# Designing a nanobody against a bacterial DUF1653 protein

A surface that mixes charged side chains with aromatic and aliphatic ones poses an awkward problem: a binder has to cover the greasy parts without stripping water from charges it cannot pair. The site on this bacterial DUF1653 domain-containing protein was such a surface, and the binder was a nanobody (VHH).

Target sequence: MNCKRTIMQGQKYRHFKGKEYLVLYIAKHSETLEDLVVYQALYGERGIWVRPLEMFIEQVELEGRLVNRFEEL

Starting nanobody: QVQLVESGGGLVQAGASLRLSCAASGSIDDSDVLSVGWYRQAPGKQRELVAAISSRRGRINYADSVKGRFTISRDRAKNMVYLQMNSLKPEDTAVYYCNFKLEYPGGTGNSWGQGTQVTVSS

All structures and effects on binding described here were computed, so they are presumably sensible estimates, but none was measured. Each candidate was made from the current lead and compared with it, beginning with the starting nanobody. Residues are numbered sequentially along each chain, without an antibody scheme, and every swap was in the binder.

## 1. L34F and E103L

Together, L34F in CDR1 and E103L in CDR3 were predicted to diminish binding sharply. In the current lead, Leu34 rested against the target's Phe16. Glu103 lay along target residues His15 to Lys17, hydrogen-bonded to His15 and Lys17, and formed salt bridges with Arg51 and Arg69. The candidate could not be placed reliably on the target. Losing the carboxylate beside those arginines was a likely cause, although the swaps were not separated.

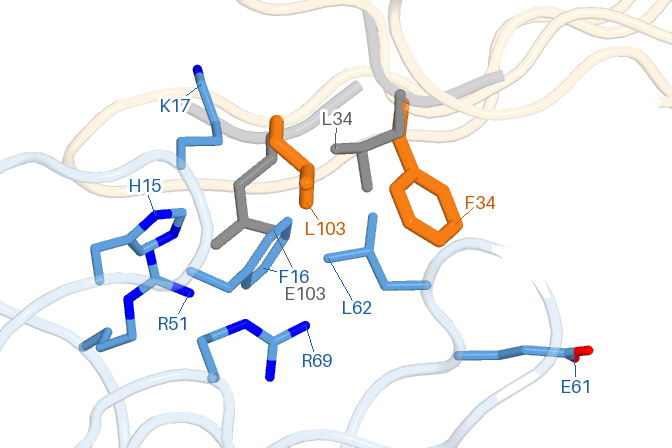
E103L and L34F laid onto the current lead's pose, with old side chains gray, new ones orange and target residues, including His15, Phe16, Arg51 and Arg69, blue. Each close-up shows one of several predicted models, with close polar atoms joined by dashes; the discussion ignores those that don't recur across predictions.

## 2. L34R and S54V

Pairing L34R with S54V in CDR2 greatly diminished predicted binding. Leu34 had offered the target's Phe16 a nonpolar partner, while Ser54 had only grazed its Glu63. No dependable binding mode emerged. A charge beside the aromatic ring or a branched side chain at position 54 could have been responsible.

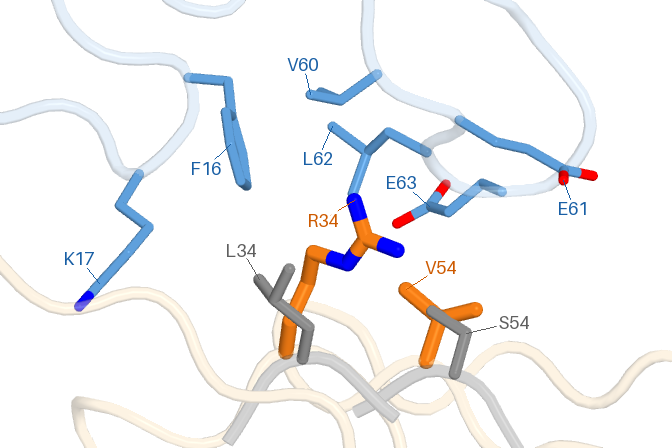
L34R and S54V with target residues Phe16, Lys17 and Val60 to Glu63.

## 3. R59M

The CDR2 swap R59M was predicted to diminish binding. Arg59 had made only glancing contact with the target's Glu63, yet the candidate's placement became uncertain. Attraction between the opposite charges may have mattered, but so faint a contact explained little.

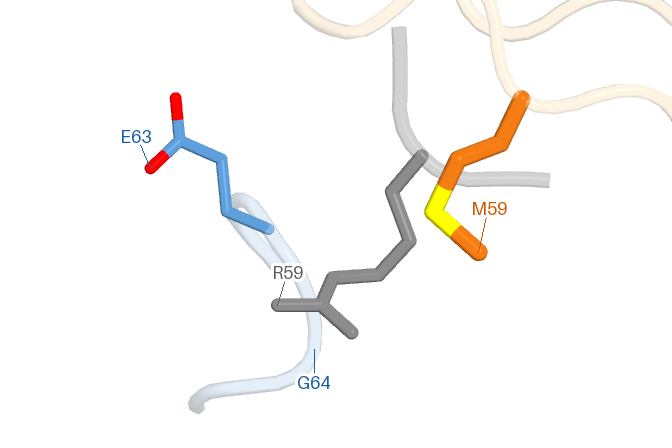
R59M with the target's Glu63 and Gly64.

## 4. R57L and R59W

With R57L and R59W, predicted binding was essentially unchanged, and the current lead was kept. Leu57 leaned on the target's Glu63 as Arg57 had, and Trp59 skimmed it as Arg59 had. Neither positive charge therefore seemed essential, which argued against charge loss alone as the explanation for R59M.

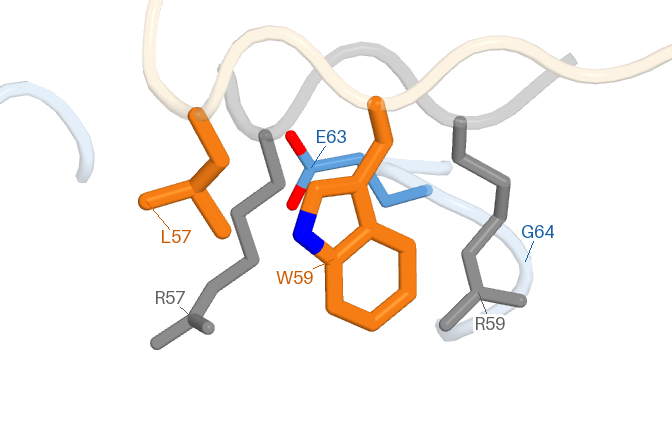
R57L and R59W with the target's Glu63 and Gly64.

## 5. L34M and G106S

The candidate carrying L34M and G106S was predicted to diminish binding severely. Leu34 had touched the target's Phe16, and Gly106 in CDR3 had sat just within reach of its Tyr39, Trp49, Val50 and Arg51. Afterwards no convincing complex formed. Serine may have crowded that spot or altered the loop's shape, though methionine could also have contributed.

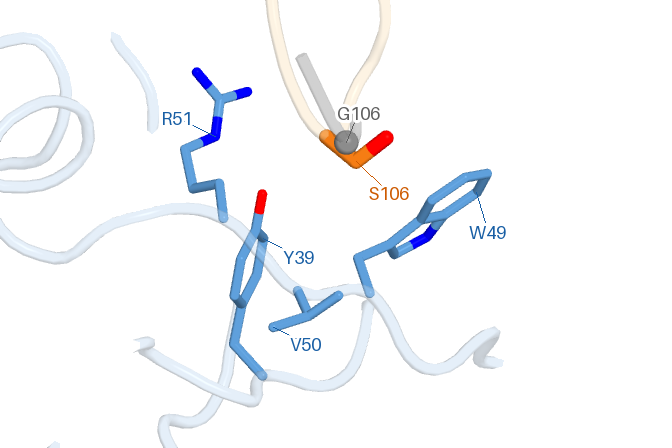
G106S laid onto the current lead's pose, with the target's Tyr39, Trp49, Val50 and Arg51.

## 6. S31V

On its own, S31V in CDR1 strongly diminished modelled binding. Ser31 had made a backbone hydrogen bond with the target's Lys17, and the valine variant found no clear position. Such a bond can survive a side-chain change, so the effect was perhaps indirect, with the branched, nonpolar valine disfavoring the loop shape that presented it.

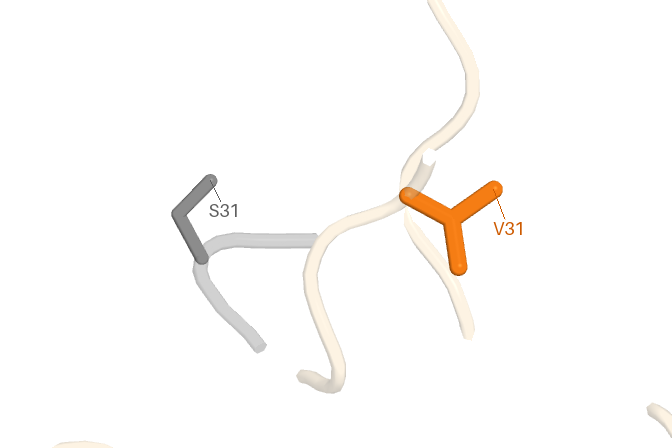
S31V laid onto the current lead's pose, with no target residue near enough to be drawn.

## 7. S54G and T108R

Combining S54G with T108R in CDR3 was predicted to boost binding, and this candidate became the current lead. Thr108 had scarcely reached the target's Arg51, Met55 and Arg69. The longer Arg108 lay against Met55 and formed a salt bridge with the target's Glu58, at the price of approaching the like-charged Arg69. Gly54, like serine, only brushed the target's Glu63.

Elsewhere, the binder's Leu34 gained contact with target Leu62, and its Arg56 hydrogen-bonded to the backbone of target Phe16, while its Arg57 came near the positive charge of target Arg65. The new salt bridge was a plausible source of the gain, but neither swap was tested alone.

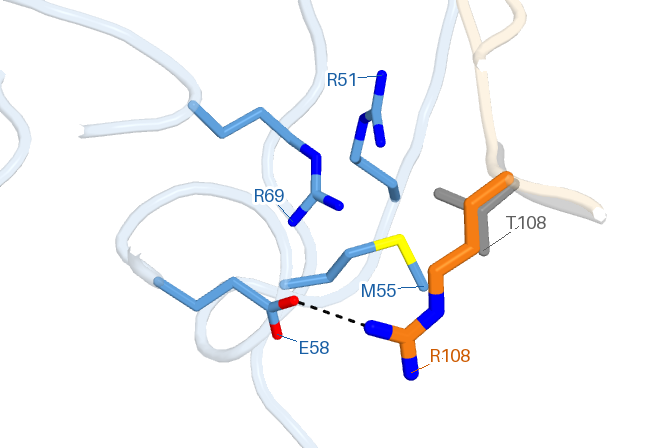
T108R with the target's Arg51, Met55, Glu58 and Arg69.

## 8. P105G and G107K

The CDR3 swaps P105G and G107K were predicted to diminish binding greatly. Pro105 had nestled against the target's Trp49, with backbone hydrogen bonds to its Tyr39 and Arg51, and Gly107 had lightly touched its Arg51 and Met55. The candidate lacked a trustworthy pose. Removing a rigid proline while giving a nearby glycine a long, charged side chain may have reshaped the loop.

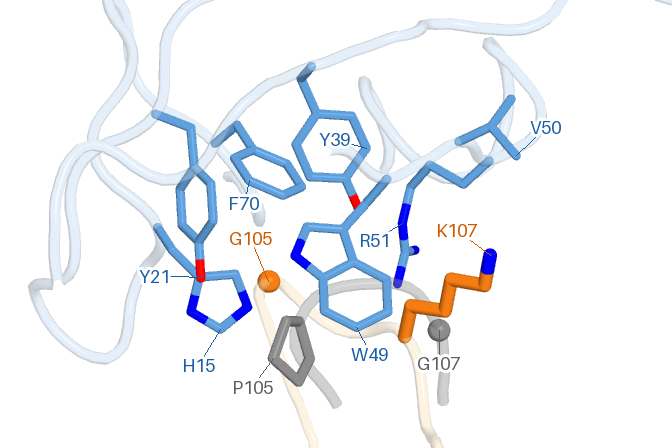
P105G and G107K with target residues including Tyr39, Trp49 and Arg51.

## 9. G106A

G106A added a single methyl group and diminished predicted binding by a wide margin. Gly106 had made only faint contacts with the target's Tyr39 and Trp49 to Arg51, whereas Ala106 pressed against Trp49. That added contact did not explain the loss. The loop may have needed glycine's small size or its access to unusual backbone angles, which would also fit the G106S candidate.

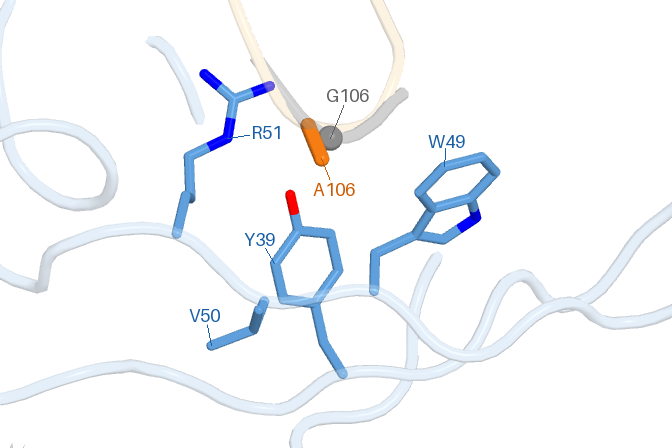
G106A with the target's Tyr39, Trp49, Val50 and Arg51.

## 10. S31W and P105L

When S31W was joined with P105L, computed binding was sharply diminished. Ser31 had held the target's Lys17 through a backbone hydrogen bond, and Pro105 had engaged its Tyr39, Trp49 and Arg51. No credible arrangement was found for the candidate. Leucine kept the nonpolar character of proline but not its backbone constraint, and tryptophan added bulk at an already sensitive position, so either could have been at fault.

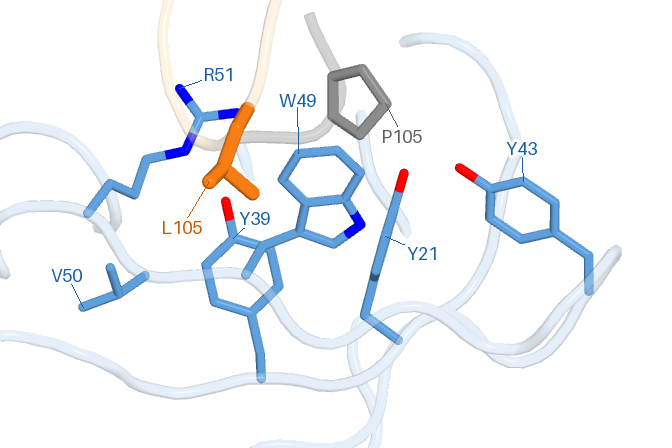
P105L laid onto the current lead's pose, with target residues including Tyr39, Tyr43, Trp49 and Arg51.

## 11. S31G and E103D

Shortening side chains through S31G and E103D was predicted to diminish binding severely. Ser31 had bonded to the target's Lys17, while Glu103 had reached its His15, Arg51 and Arg69. The candidate's orientation was unresolved. Aspartate kept the charge but, being a methylene shorter, may have fallen short of these partners. Glycine might equally have loosened CDR1.

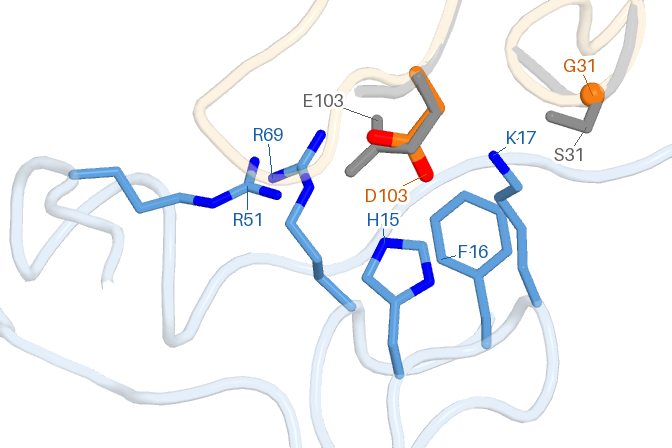
E103D and S31G laid onto the current lead's pose, with the target's His15, Phe16, Lys17, Arg51 and Arg69.

## 12. N61L

N61L left predicted binding about where it was, and the swap was not carried forward. Neither asparagine nor leucine at this CDR2 position made lasting contact with the target, which probably explained the indifference.

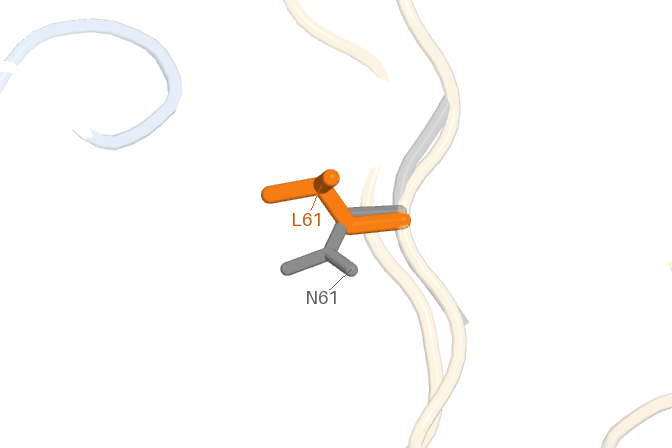
N61L, with no target residue near enough to be drawn.

## 13. R57L and G106L

R57L together with G106L was predicted to diminish binding heavily. Arg57 had rested on the target's Glu63 and made a backbone hydrogen bond to it, while Gly106 had skirted its Trp49 and nearby residues. The complex could no longer be modelled with confidence. Suspicion fell mainly on G106L, since R57L had been tolerated in candidate 4 and even alanine had been costly at position 106.

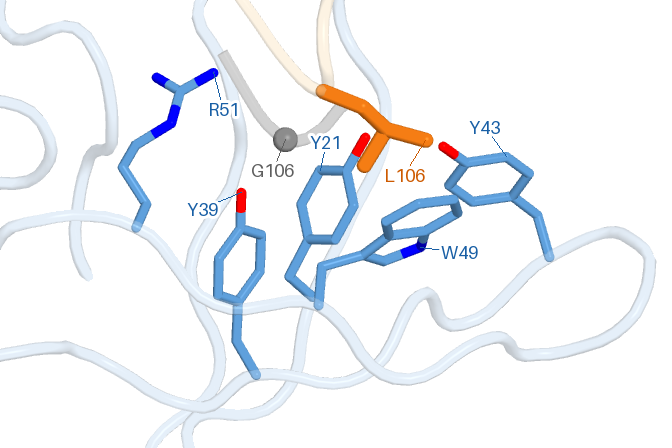
G106L with the target's Tyr21, Tyr39, Tyr43, Trp49 and Arg51.

## 14. L34Y and R56I

L34Y and R56I boosted predicted binding, and both entered the current lead. Leu34 had contacted the target's Phe16 and Leu62, whereas Tyr34 met Phe16 and Val60. Arg56 had hydrogen-bonded to the backbone of target Phe16. Ile56 instead lay against the target's Lys17 and Leu62 and made a backbone hydrogen bond to its Glu63, as the binder's Gly58 now also did.

An aromatic ring and a compact aliphatic side chain plausibly suited this largely nonpolar patch, though their separate shares were unknown. The tolerance of tyrosine also suggested that E103L had been the more damaging swap in candidate 1.

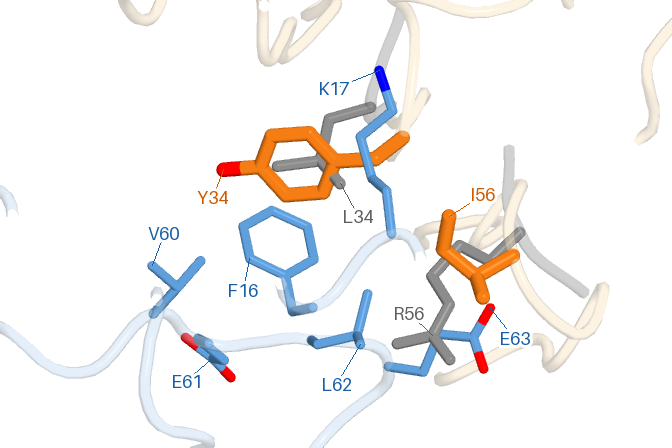
R56I and L34Y with target residues Phe16, Lys17 and Val60 to Glu63.

## 15. G107K and R108G

Shifting a positive charge along CDR3 with G107K and R108G was predicted to diminish binding greatly. Arg108 had engaged the target's Met55 and Glu58, and Gly107 had just touched its Arg51. No well-defined complex resulted. Glycine could not replace the arginine's side-chain contacts, and lysine may have been repelled by Arg51, a possibility shared with candidate 8.

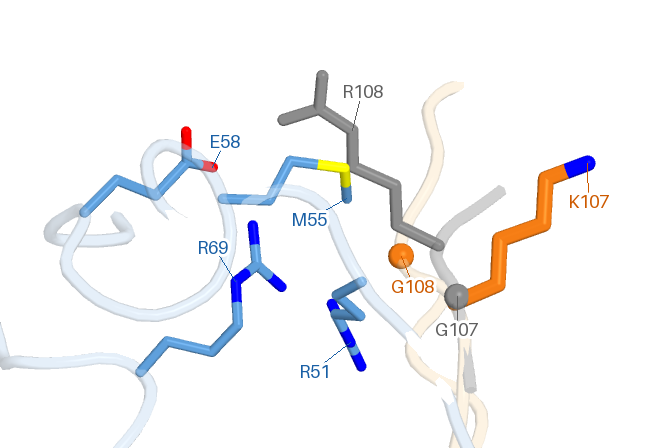
R108G and G107K with the target's Arg51, Met55, Glu58 and Arg69.

## 16. R57M

The single swap R57M was predicted to boost binding and was adopted. Met57 kept the arginine's packing and backbone hydrogen bond with target Glu63, added contact with target Leu62, and removed a positive charge from beside target Arg65. The binder's Tyr34 also reached Leu62, and its Ser55 and Arg59 gained backbone hydrogen bonds to Glu63.

A flexible, uncharged side chain apparently let CDR2 settle around this target loop. Charge removal may not have been the whole story, because leucine had brought no gain here, although it was tried only in earlier leads and alongside other swaps.

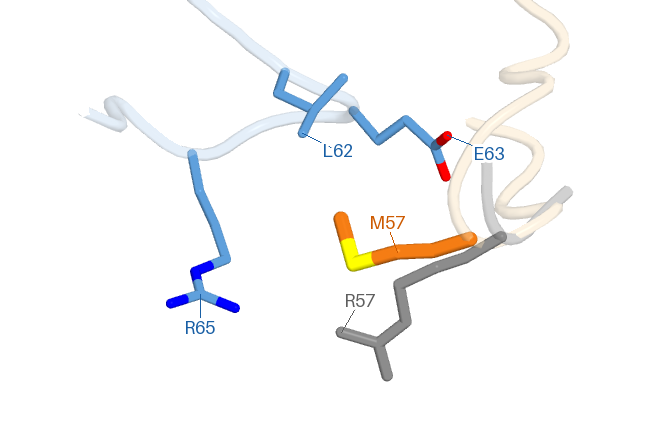
R57M with the target's Leu62, Glu63 and Arg65.

## The resulting design

Candidate 16 was the best overall, carrying L34Y, S54G, R56I, R57M and T108R. Together these were predicted to boost binding greatly over the starting nanobody, and the interface was modelled with confidence.

Final sequence: QVQLVESGGGLVQAGASLRLSCAASGSIDDSDVYSVGWYRQAPGKQRELVAAIGSIMGRINYADSVKGRFTISRDRAKNMVYLQMNSLKPEDTAVYYCNFKLEYPGGRGNSWGQGTQVTVSS

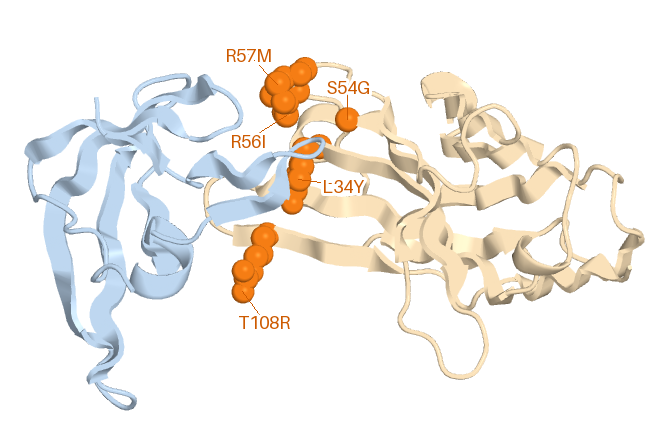
The whole final complex, with the target pale blue, the binder pale orange and side chains that differ from the start as orange spheres.

## What this target wants from a binder

In CDR3, the predictions favored glutamate at position 103, facing the target's His15, Arg51 and Arg69. They also favored backbone hydrogen bonds from Tyr104 and Pro105 to target Arg51, with the proline against target Trp49 and glycine at 106. Arginine at 108 suited the target's Met55 and Glu58.

In CDR1, the favored design kept Ser31 and the acidic Asp32 at target Lys17 and set Tyr34 against target Phe16, Val60 and Leu62. In CDR2, nonpolar Ile56 and Met57 covered Leu62, while binder residues 55 to 59 held target Glu63 through backbone hydrogen bonds.

The clearest swaps to avoid, each predicted to diminish binding alone, were G106A, S31V and, less severely, R59M. Replacing the binder's Glu103, Pro105, Gly107 or Arg108 also fared badly, though that evidence came only from paired swaps. Overall, the predictions favored preserving the center of CDR3 while extending nonpolar contact and charge pairing around it.